# Changing a nanobody against HisIE, one mutant at a time

The surface this nanobody covers on the bacterial histidine biosynthesis bifunctional protein HisIE takes in the end of a helix, the neighbouring strands and several acidic loops. The nanobody meets it with CDR2, CDR3 and part of its framework.

Target sequence: MTTENKIASDIKLDFSKLNGLVPAVLQHAETKEVLMVGFMDEEAWEQTVETGLVTLFRRTLGRVQVKGEEDGKFVNVRRIVVDCDVDTVLLEVVPESPVCHYGYQSCFIKEILPKK

Starting nanobody: EVQLLESGGGEVQPGGSLRLSCAASGFTSKNYIMSWYRQAPGKQREWVSTIPNPRYTYYAESVKGRFTISRDNAKNTLYLQMSSLRAEDTAVYYCAKKDLDLFLGTPDGEEKEYWGQGTLVTVKP

Predicted structure:
Amino acid sequence: MTTENKIASDIKLDFSKLNGLVPAVLQHAETKEVLMVGFMDEEAWEQTVETGLVTLFRRTLGRVQVKGEEDGKFVNVRRIVVDCDVDTVLLEVVPESPVCHYGYQSCFIKEILPKK
Amino acid sequence: EVQLLESGGGEVQPGGSLRLSCAASGFTSKNYIMSWYRQAPGKQREWVSTIPNPRYTYYAESVKGRFTISRDNAKNTLYLQMSSLRAEDTAVYYCAKKDLDLFLGTPDGEEKEYWGQGTLVTVKP
């Protein structure tokens, strides 16, 4: 339970470190599984906060796009957490369908075991 | 309890226009989205348009440029302005409301979806 800021408009993200972008981590709100990492410019951030729907900057398209736009299966944001130096966001989400472009529940599917 | 009632359907010639309305009754949570869906005979229901708030609107590719979603929060009414209608737009159109969780750290309760009973739009050949 957080006792800090309930109003996202008071948060000024630092977009300067990645050419106008911040990473956005999507985590399942209930299982806590990390689902994917996307990117937001300031417009995508504003739209995510105002709509409650995950909205990302698509580098391959060069534009902001709400996730799920093609079929209306949007990804609801349940909670937003910003990291300590305000240059990365964590989006706790409740997706109705797989978030990975290739149909996987999570984009993190290739396991590499550490040595030792 | 939330209730949704669509109106404004009817018959129209190709290239014509209709305006659908969806009157919502009951109370409204602060975090919700409104959508239109449609179902043609023998087909699966498909998404048409969504409006989470008056500033942002989203459309299926098949209707972009021809349909405009809007809502009047004072009247609790959702609209779909349909123009340049085609035969493939013939369907029963449904209004839907989806309550969302609070996303700023304070859950507002359960997510629920509400559906109207639909209004028929027929575009003549």
């Amino acid at each position: 339970m957080t006792t800090e800021n309930k109003i996202a408009s008071d948060i000024k993200l630092d977009f300067s470190k990645l050419n106008g972008l911040v990473p956005a981590v999507l985590q399942h709100a209930e299982t806590k599984e990390v689902l994917m990492v996307g990117f937001m410019d300031e417009e995508a951030w504003e739209q995510t906060v105002e709509t409650g729907l995950v909205t990302l900057f698509r580098r391959t398209l060069g534009r902001v796009q709400v996730k799920g736009e093609e079929d209306g299966k949007f990804v609801n944001v349940r909670r937003i957490v910003v990291d300590c130096d305000v240059d990365t966001v964590l989006l706790e989400v409740v997706p109705e369908s797989p978030v990975c472009h290739y149909g996987y529940q999570s984009c993190f599917i290739k396991e590499i075991l550490p040595k030792k | 309890e939330v209730q949704l009632l669509e109106s404004g359907g009817g018959e129209v010639q190709p290239g014509g226009s209709l305006r659908l309305s969806c009157a919502a009754s009951g109370f409204t949570s602060k975090n919700y989205i409104m959508s239109w869906y449609r179902q043609a005979p023998g087909k699966q229901r498909e998404w048409v348009s969504t409006i989470p708030n008056p500033r942002y609107t989203y459309y299926a590719e098949s209707v972009k440029g021809r349909f405009t979603i809007s809502r009047d929060n004072a009247k609790n009414t959702l609209y779909l302005q349909m123009s340049s209608l085609r035969a493939e737009d013939t369907a029963v159109y449904y209004c839907a409301k989806k309550d969302l969780d609070l996303f700023l750290g304070t859950p507002d309760g359960e997510e629920k979806e509400y559906w109207g009973q639909g209004t028929l739009v027929t575009v003549k050949p």

All structures and binding outcomes here are computed, and none comes from an experiment. Numbering runs sequentially along each chain and follows no antibody scheme. Every change is in the binder, and each mutant is compared with the parent sequence, meaning the best design so far.

## p.Phe103Tyr

Phe103 in CDR3 makes a backbone-to-backbone hydrogen bond with target Arg78, and this change adds a hydroxyl to its ring. The mutant is worth a look, because predicted binding hardly moves.

Tyr103 rests against target Ile7 and gives up the backbone bond, so one contact may be offsetting the other. The parent sequence stays.

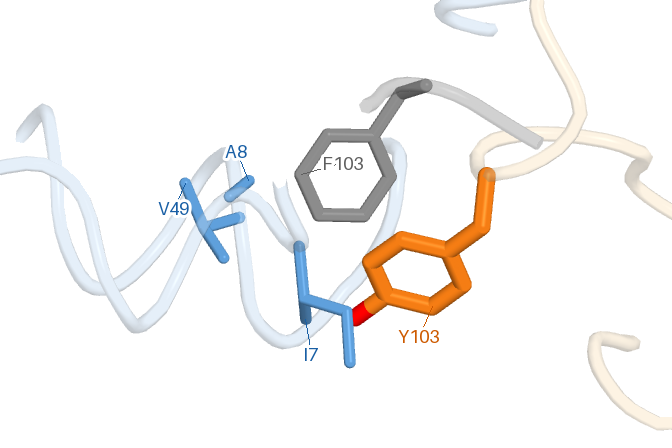
The p.Phe103Tyr site, with the old binder laid onto the new pose, shows the old side chain in gray, the new one in orange and target Ile7, Ala8 and Val49 in blue. In every panel, a dashed line is a polar contact in that particular model; the text follows the consensus of the predictions, so the two can differ.

## p.Asp101Ser

Asp101 in CDR3 lies against target Arg78, and serine is smaller and uncharged. By the model's reckoning, this mutant is a stronger binder than the parent sequence.

Ser101 only grazes target Val77 and Arg78, so its contacts don't explain the gain. Shedding a negative charge may help against a generally acidic surface. The change is carried forward.

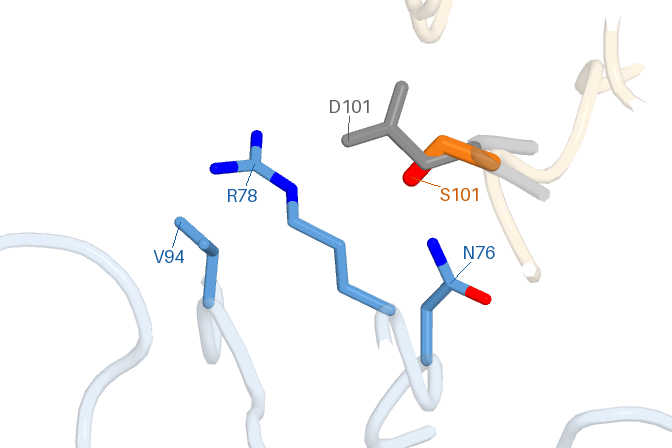
The p.Asp101Ser change beside target Asn76, Arg78 and Val94.

## p.Lys98Tyr/p.Phe103Glu

In CDR3, Lys98 forms a salt bridge with target Glu96, while Phe103 leans on target Arg78 and bonds to its backbone. If we introduce tyrosine and glutamate here, what we see is far looser predicted binding.

Tyr98 trades the salt bridge for contact with target Asn76, and Glu103 keeps only the backbone bond. Binder Pro107 reaches target Arg79, but binder Arg55 loses its bridge to target Glu46. Lost charge pairing and lost ring packing could both contribute. Neither change is kept.

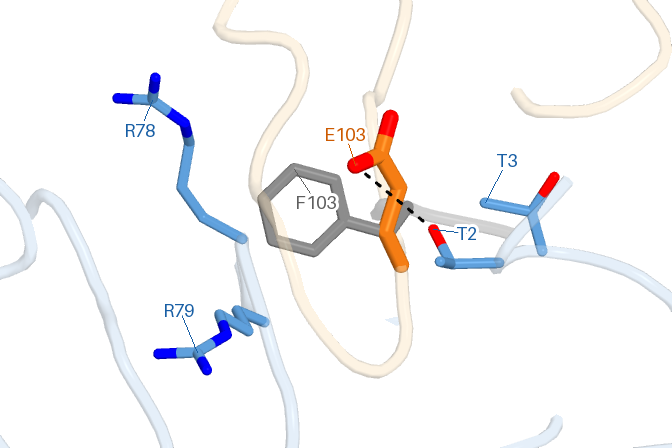
The p.Phe103Glu change with target Thr2, Thr3, Arg78 and Arg79.

## p.Tyr58Val/p.Leu100Ser

Tyr58 in CDR2 hydrogen-bonds to target Gln47 and sits against Val66 and Phe74, while Leu100 in CDR3 touches target Asn76. For this mutant, the predicted strength of binding shrinks.

Val58 contacts target Glu69 and Phe74 but cannot supply the hydrogen bond, and Ser100 finds no lasting partner. The smaller side chains probably fill the interface less well, and both are dropped.

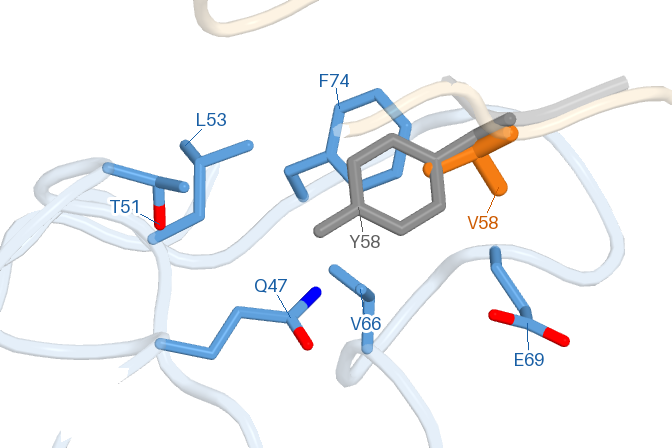
The p.Tyr58Val change among target Gln47, Val66, Glu69 and Phe74.

## p.Tyr58Val

Here valine alone replaces the binder tyrosine that spans target Gln47, Val66 and Phe74. Think of it as a large downgrade to predicted binding.

The model cannot place this mutant reliably, which suggests that the ring, its hydroxyl or both help anchor CDR2. The contacts don't tell us why the loss is milder alongside p.Leu100Ser. Tyr58 stays.

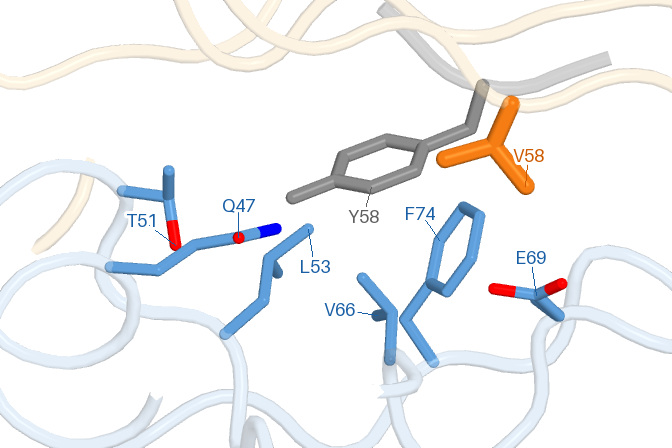
The lone p.Tyr58Val change with target Gln47, Val66, Glu69 and Phe74.

## p.Ser101Glu/p.Phe103Lys

Binder Ser101 brushes target Val77 and Arg78, and binder Phe103 holds that arginine through packing and a backbone bond. What charging both positions does to modelled binding is reduce it.

The nanobody shifts, and neither new residue keeps a stable contact. Framework Trp47 gains target Glu70 and framework Lys64 pairs with target Glu69, but binder Arg55 loses target Glu46, binder Leu102 leaves target Val77 and Ile80, and binder Glu111 approaches the like-charged target Glu96. The loop seems to accommodate this pair poorly, so the parent sequence stands.

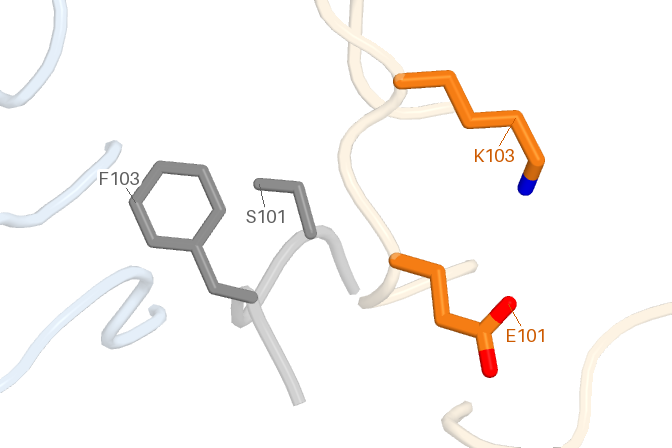
The p.Ser101Glu/p.Phe103Lys changes, with the old binder laid onto the new pose and no target residue near enough to draw.

## p.Arg55Asn/p.Lys98His

Arg55 in CDR2 forms salt bridges with target Glu46 and Glu50, as binder Lys98 does with target Glu96. This pair deserves a look, because it severely impairs predicted binding.

No dependable pose emerges. Asparagine is neutral and histidine mostly so, which makes lost attraction to the glutamates a likely cause, though the two effects can't be separated. Both changes are discarded.

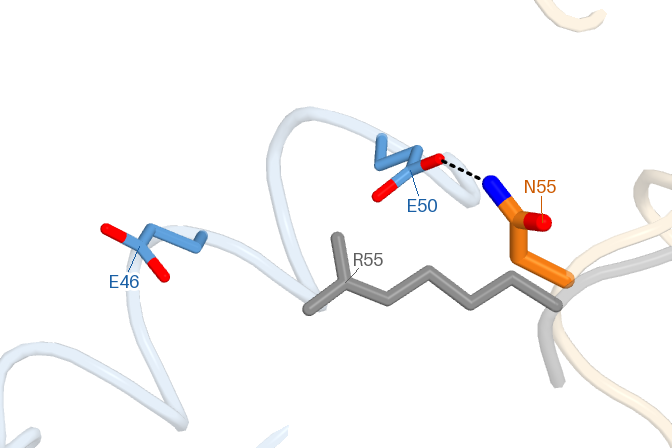
The p.Arg55Asn change near target Glu46 and Glu50.

## p.Phe103Gln/p.Leu104Ile

In the parent sequence, Phe103 engages target Arg78, and its CDR3 neighbour Leu104 touches target Lys6 and Ile7. The model rates this mutant a weaker binder.

Gln103 retains the backbone bond without the packing, and Ile104 moves to target Ala8 and Ile80. Losing the aromatic ring may be the cost, although the differently branched isoleucine could matter too. Neither is adopted.

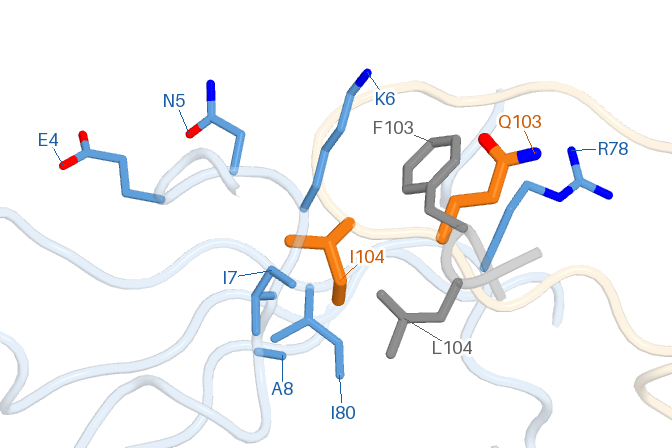
The p.Phe103Gln/p.Leu104Ile changes, with the old binder laid onto the new pose, near target Lys6, Ile7, Ala8, Arg78 and Ile80.

## p.Arg55Lys/p.Leu100Arg

Binder Arg55 pairs with target Glu46 and Glu50, and binder Leu100 rests on target Asn76. If we introduce lysine and arginine respectively, we see tighter binding in the prediction.

Lys55 preserves the salt bridges. Arg100 still touches target Asn76 and adds a hydrogen bond to the backbone of target Thr51. That bond and the extra positive charge are plausible reasons, but neither change is tested alone. Both join the parent sequence.

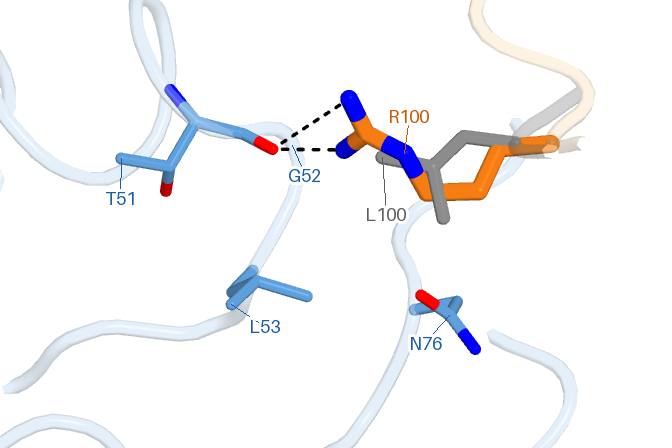
The p.Leu100Arg change with target Thr51, Gly52, Leu53 and Asn76.

## p.Lys55Arg/p.Phe103Tyr

Binder Lys55 bridges target Glu46 and Glu50, while binder Phe103 now sits against target Ile80. For this mutant, the computed strength of binding persists at about the same level.

Arg55 pairs only with target Glu50, and Tyr103 keeps target Ile80 while bonding backbone to backbone with Arg78. These conservative swaps may each be tolerated, or their effects may cancel. The parent sequence is unchanged.

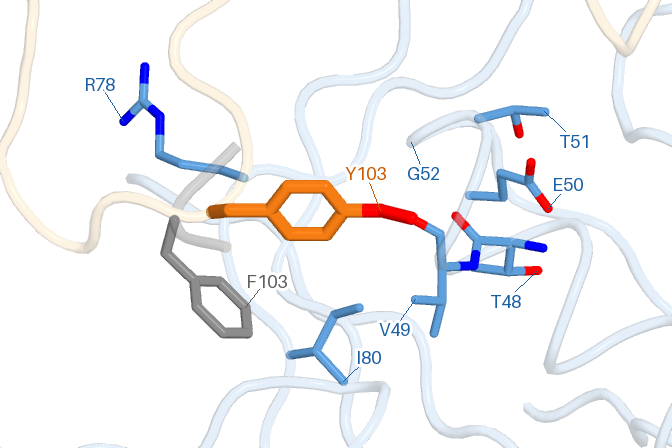
The p.Phe103Tyr change near target Val49, Gly52, Arg78 and Ile80.

## p.Tyr56Ser/p.Arg100Thr

Tyr56 in CDR2 lies along the target helix at Gln47, Glu50 and Thr51, hydrogen-bonding to Glu50. Binder Arg100 reaches target Thr51 and Asn76. Think of shortening both as a major downgrade to expected binding.

Ser56 scarcely reaches target Thr51, and Thr100 only skims target Asn76. The links from binder Lys55 to target Glu50 and from binder Tyr58 to target Gln47 also vanish, hinting that Tyr56 helps position its neighbours. The mutant is set aside.

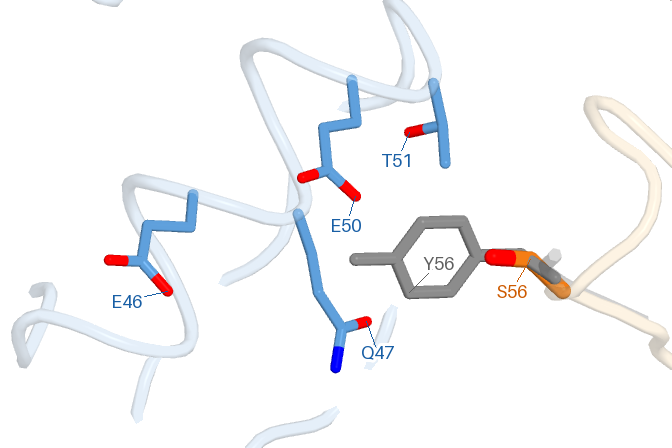
The p.Tyr56Ser change beside target Glu46, Gln47, Glu50 and Thr51.

## p.Tyr56Met/p.Glu111Leu

Methionine replaces the same helix-facing tyrosine, and leucine replaces Glu111 in CDR3, which lightly touches target Arg78 and Val94. What this does to predicted binding is reduce it sharply.

Met56 contacts target Gln47 and Thr51 but not Glu50, and binder Lys55 and Tyr58 lose the same links as before. Leu111 settles on target Asn76, which binder Arg100 no longer leans on. New hydrogen bonds from CDR3 to target Val77 and Arg78 apparently cannot make up for a weakened hold on the helix. Neither change is retained.

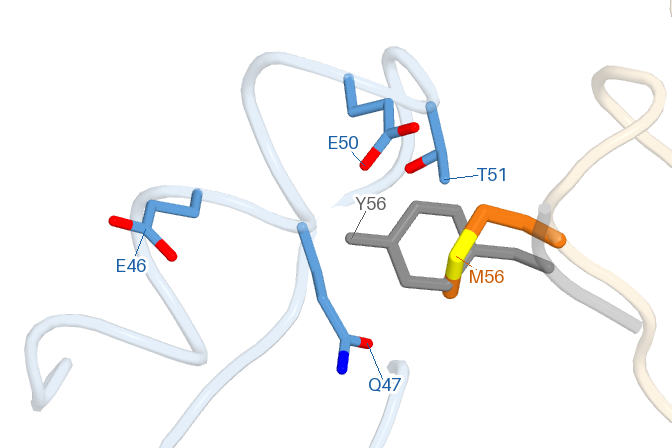
The p.Tyr56Met change beside target Glu46, Gln47, Glu50 and Thr51.

## p.Pro52Asn/p.Tyr56Thr

Pro52 in CDR2 nestles against target Thr51 and Leu53, next to where binder Tyr56 covers the helix. The pair merits a look, because it greatly impairs computed binding.

The model finds no trustworthy placement. Losing proline's rigidity, tyrosine's broad face or both may unseat CDR2. The parent sequence stays.

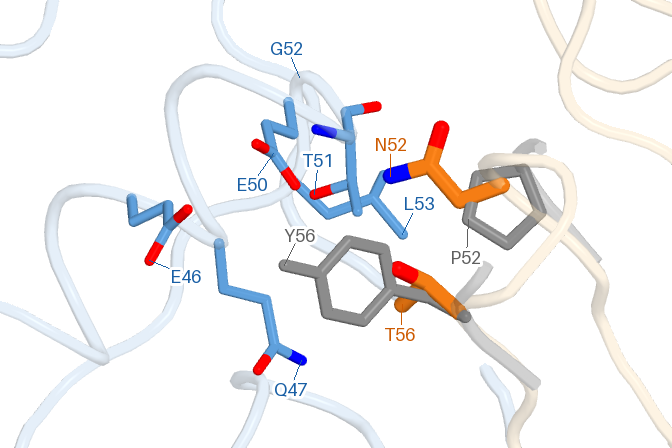
The p.Pro52Asn/p.Tyr56Thr mutant laid onto the earlier design's pose, with target Gln47, Glu50, Thr51 and Leu53.

## p.Lys55His/p.Ser101Glu

Binder Lys55 pairs with target Glu46 and Glu50, and binder Ser101 has only glancing contact with target Val77 and Arg78. By the model's reckoning, this mutant is a far weaker binder than the parent sequence.

His55 has no consistent partner, and Glu101 merely brushes target Arg78. Removing a positive charge while adding a negative one probably suits this acidic surface badly. Both changes are dropped.

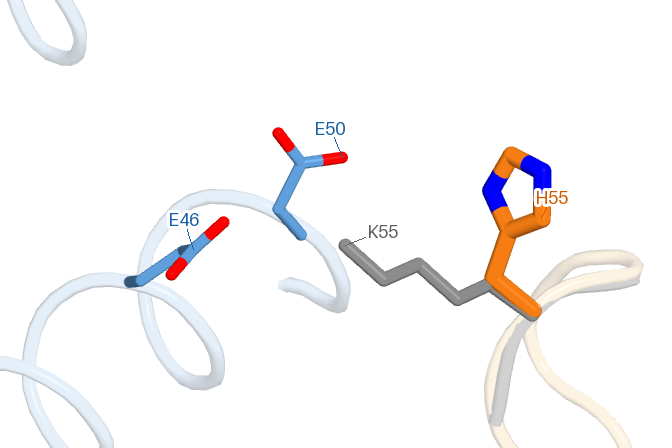
The p.Lys55His change near target Glu46 and Glu50.

## p.Leu102Gly/p.Phe103Tyr

In CDR3, Leu102 rests on target Val77 and Phe103 on target Ile80. If we introduce glycine and tyrosine, what we see is tighter predicted binding.

Gly102 makes only faint contact with target Arg78. Tyr103, however, fits among target Val49, Gly52, Val77, Arg78 and Ile80, hydrogen-bonding to the backbone of Val49 and pairing its own backbone with that of Arg78. Binder Leu104 gains target Thr51, and binder Glu111 bonds to target Asn76, though binder Arg100 loses its packing there.

Since tyrosine brings no net gain in the earlier mutants, glycine may give the loop the freedom to seat the ring, but glycine is never tested alone. Both changes are carried forward.

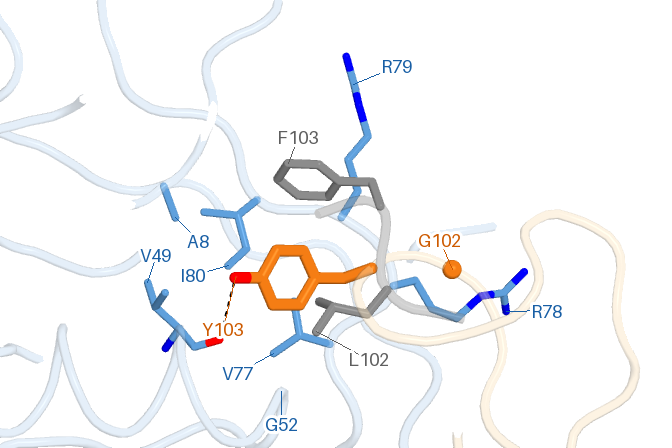
The p.Leu102Gly/p.Phe103Tyr changes among target Val49, Gly52, Val77, Arg78 and Ile80.

## What the predictions favor

The best design carries p.Arg55Lys/p.Leu100Arg/p.Asp101Ser/p.Leu102Gly/p.Phe103Tyr. It is predicted to bind far better than the starting nanobody, with a confidently modelled interface.

Final sequence: EVQLLESGGGEVQPGGSLRLSCAASGFTSKNYIMSWYRQAPGKQREWVSTIPNPKYTYYAESVKGRFTISRDNAKNTLYLQMSSLRAEDTAVYYCAKKDRSGYLGTPDGEEKEYWGQGTLVTVKP

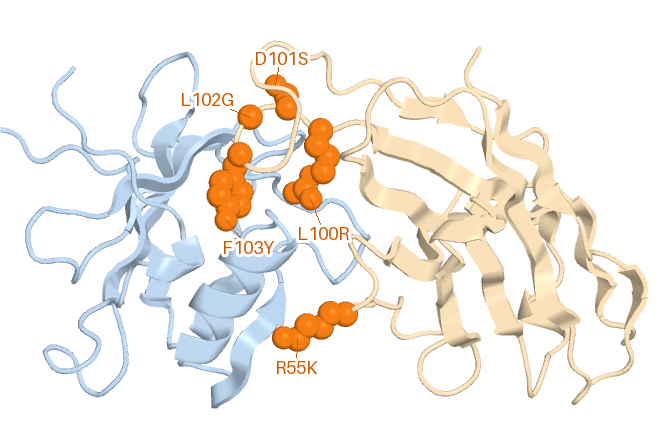
The whole final complex, with the target in pale blue, the binder in pale orange and side chains that differ from the start as orange spheres.

Around the target helix, the predictions favor tyrosines at binder positions 56 and 58, which combine broad packing with hydrogen bonds. Binder Pro52 sits alongside them, while binder Trp47 and Thr50, never varied, cover target Phe74.

They also favor long, positively charged binder side chains: lysine or arginine at 55 for target Glu46 and Glu50, lysine at 98 for target Glu96, and arginine at 100 for target Thr51 and Asn76. Further along CDR3, the preferred combination is serine at 101, glycine at 102 and a tyrosine at 103 that fits between the target's helix and strand.

What fares poorly in the predictions is removing the ring at binder position 56, 58 or 103, neutralizing 55 or 98, or placing an acid at 101. Of these, only the lessons at 58 and 101 have support from single changes, so treat the others as inferences from paired ones.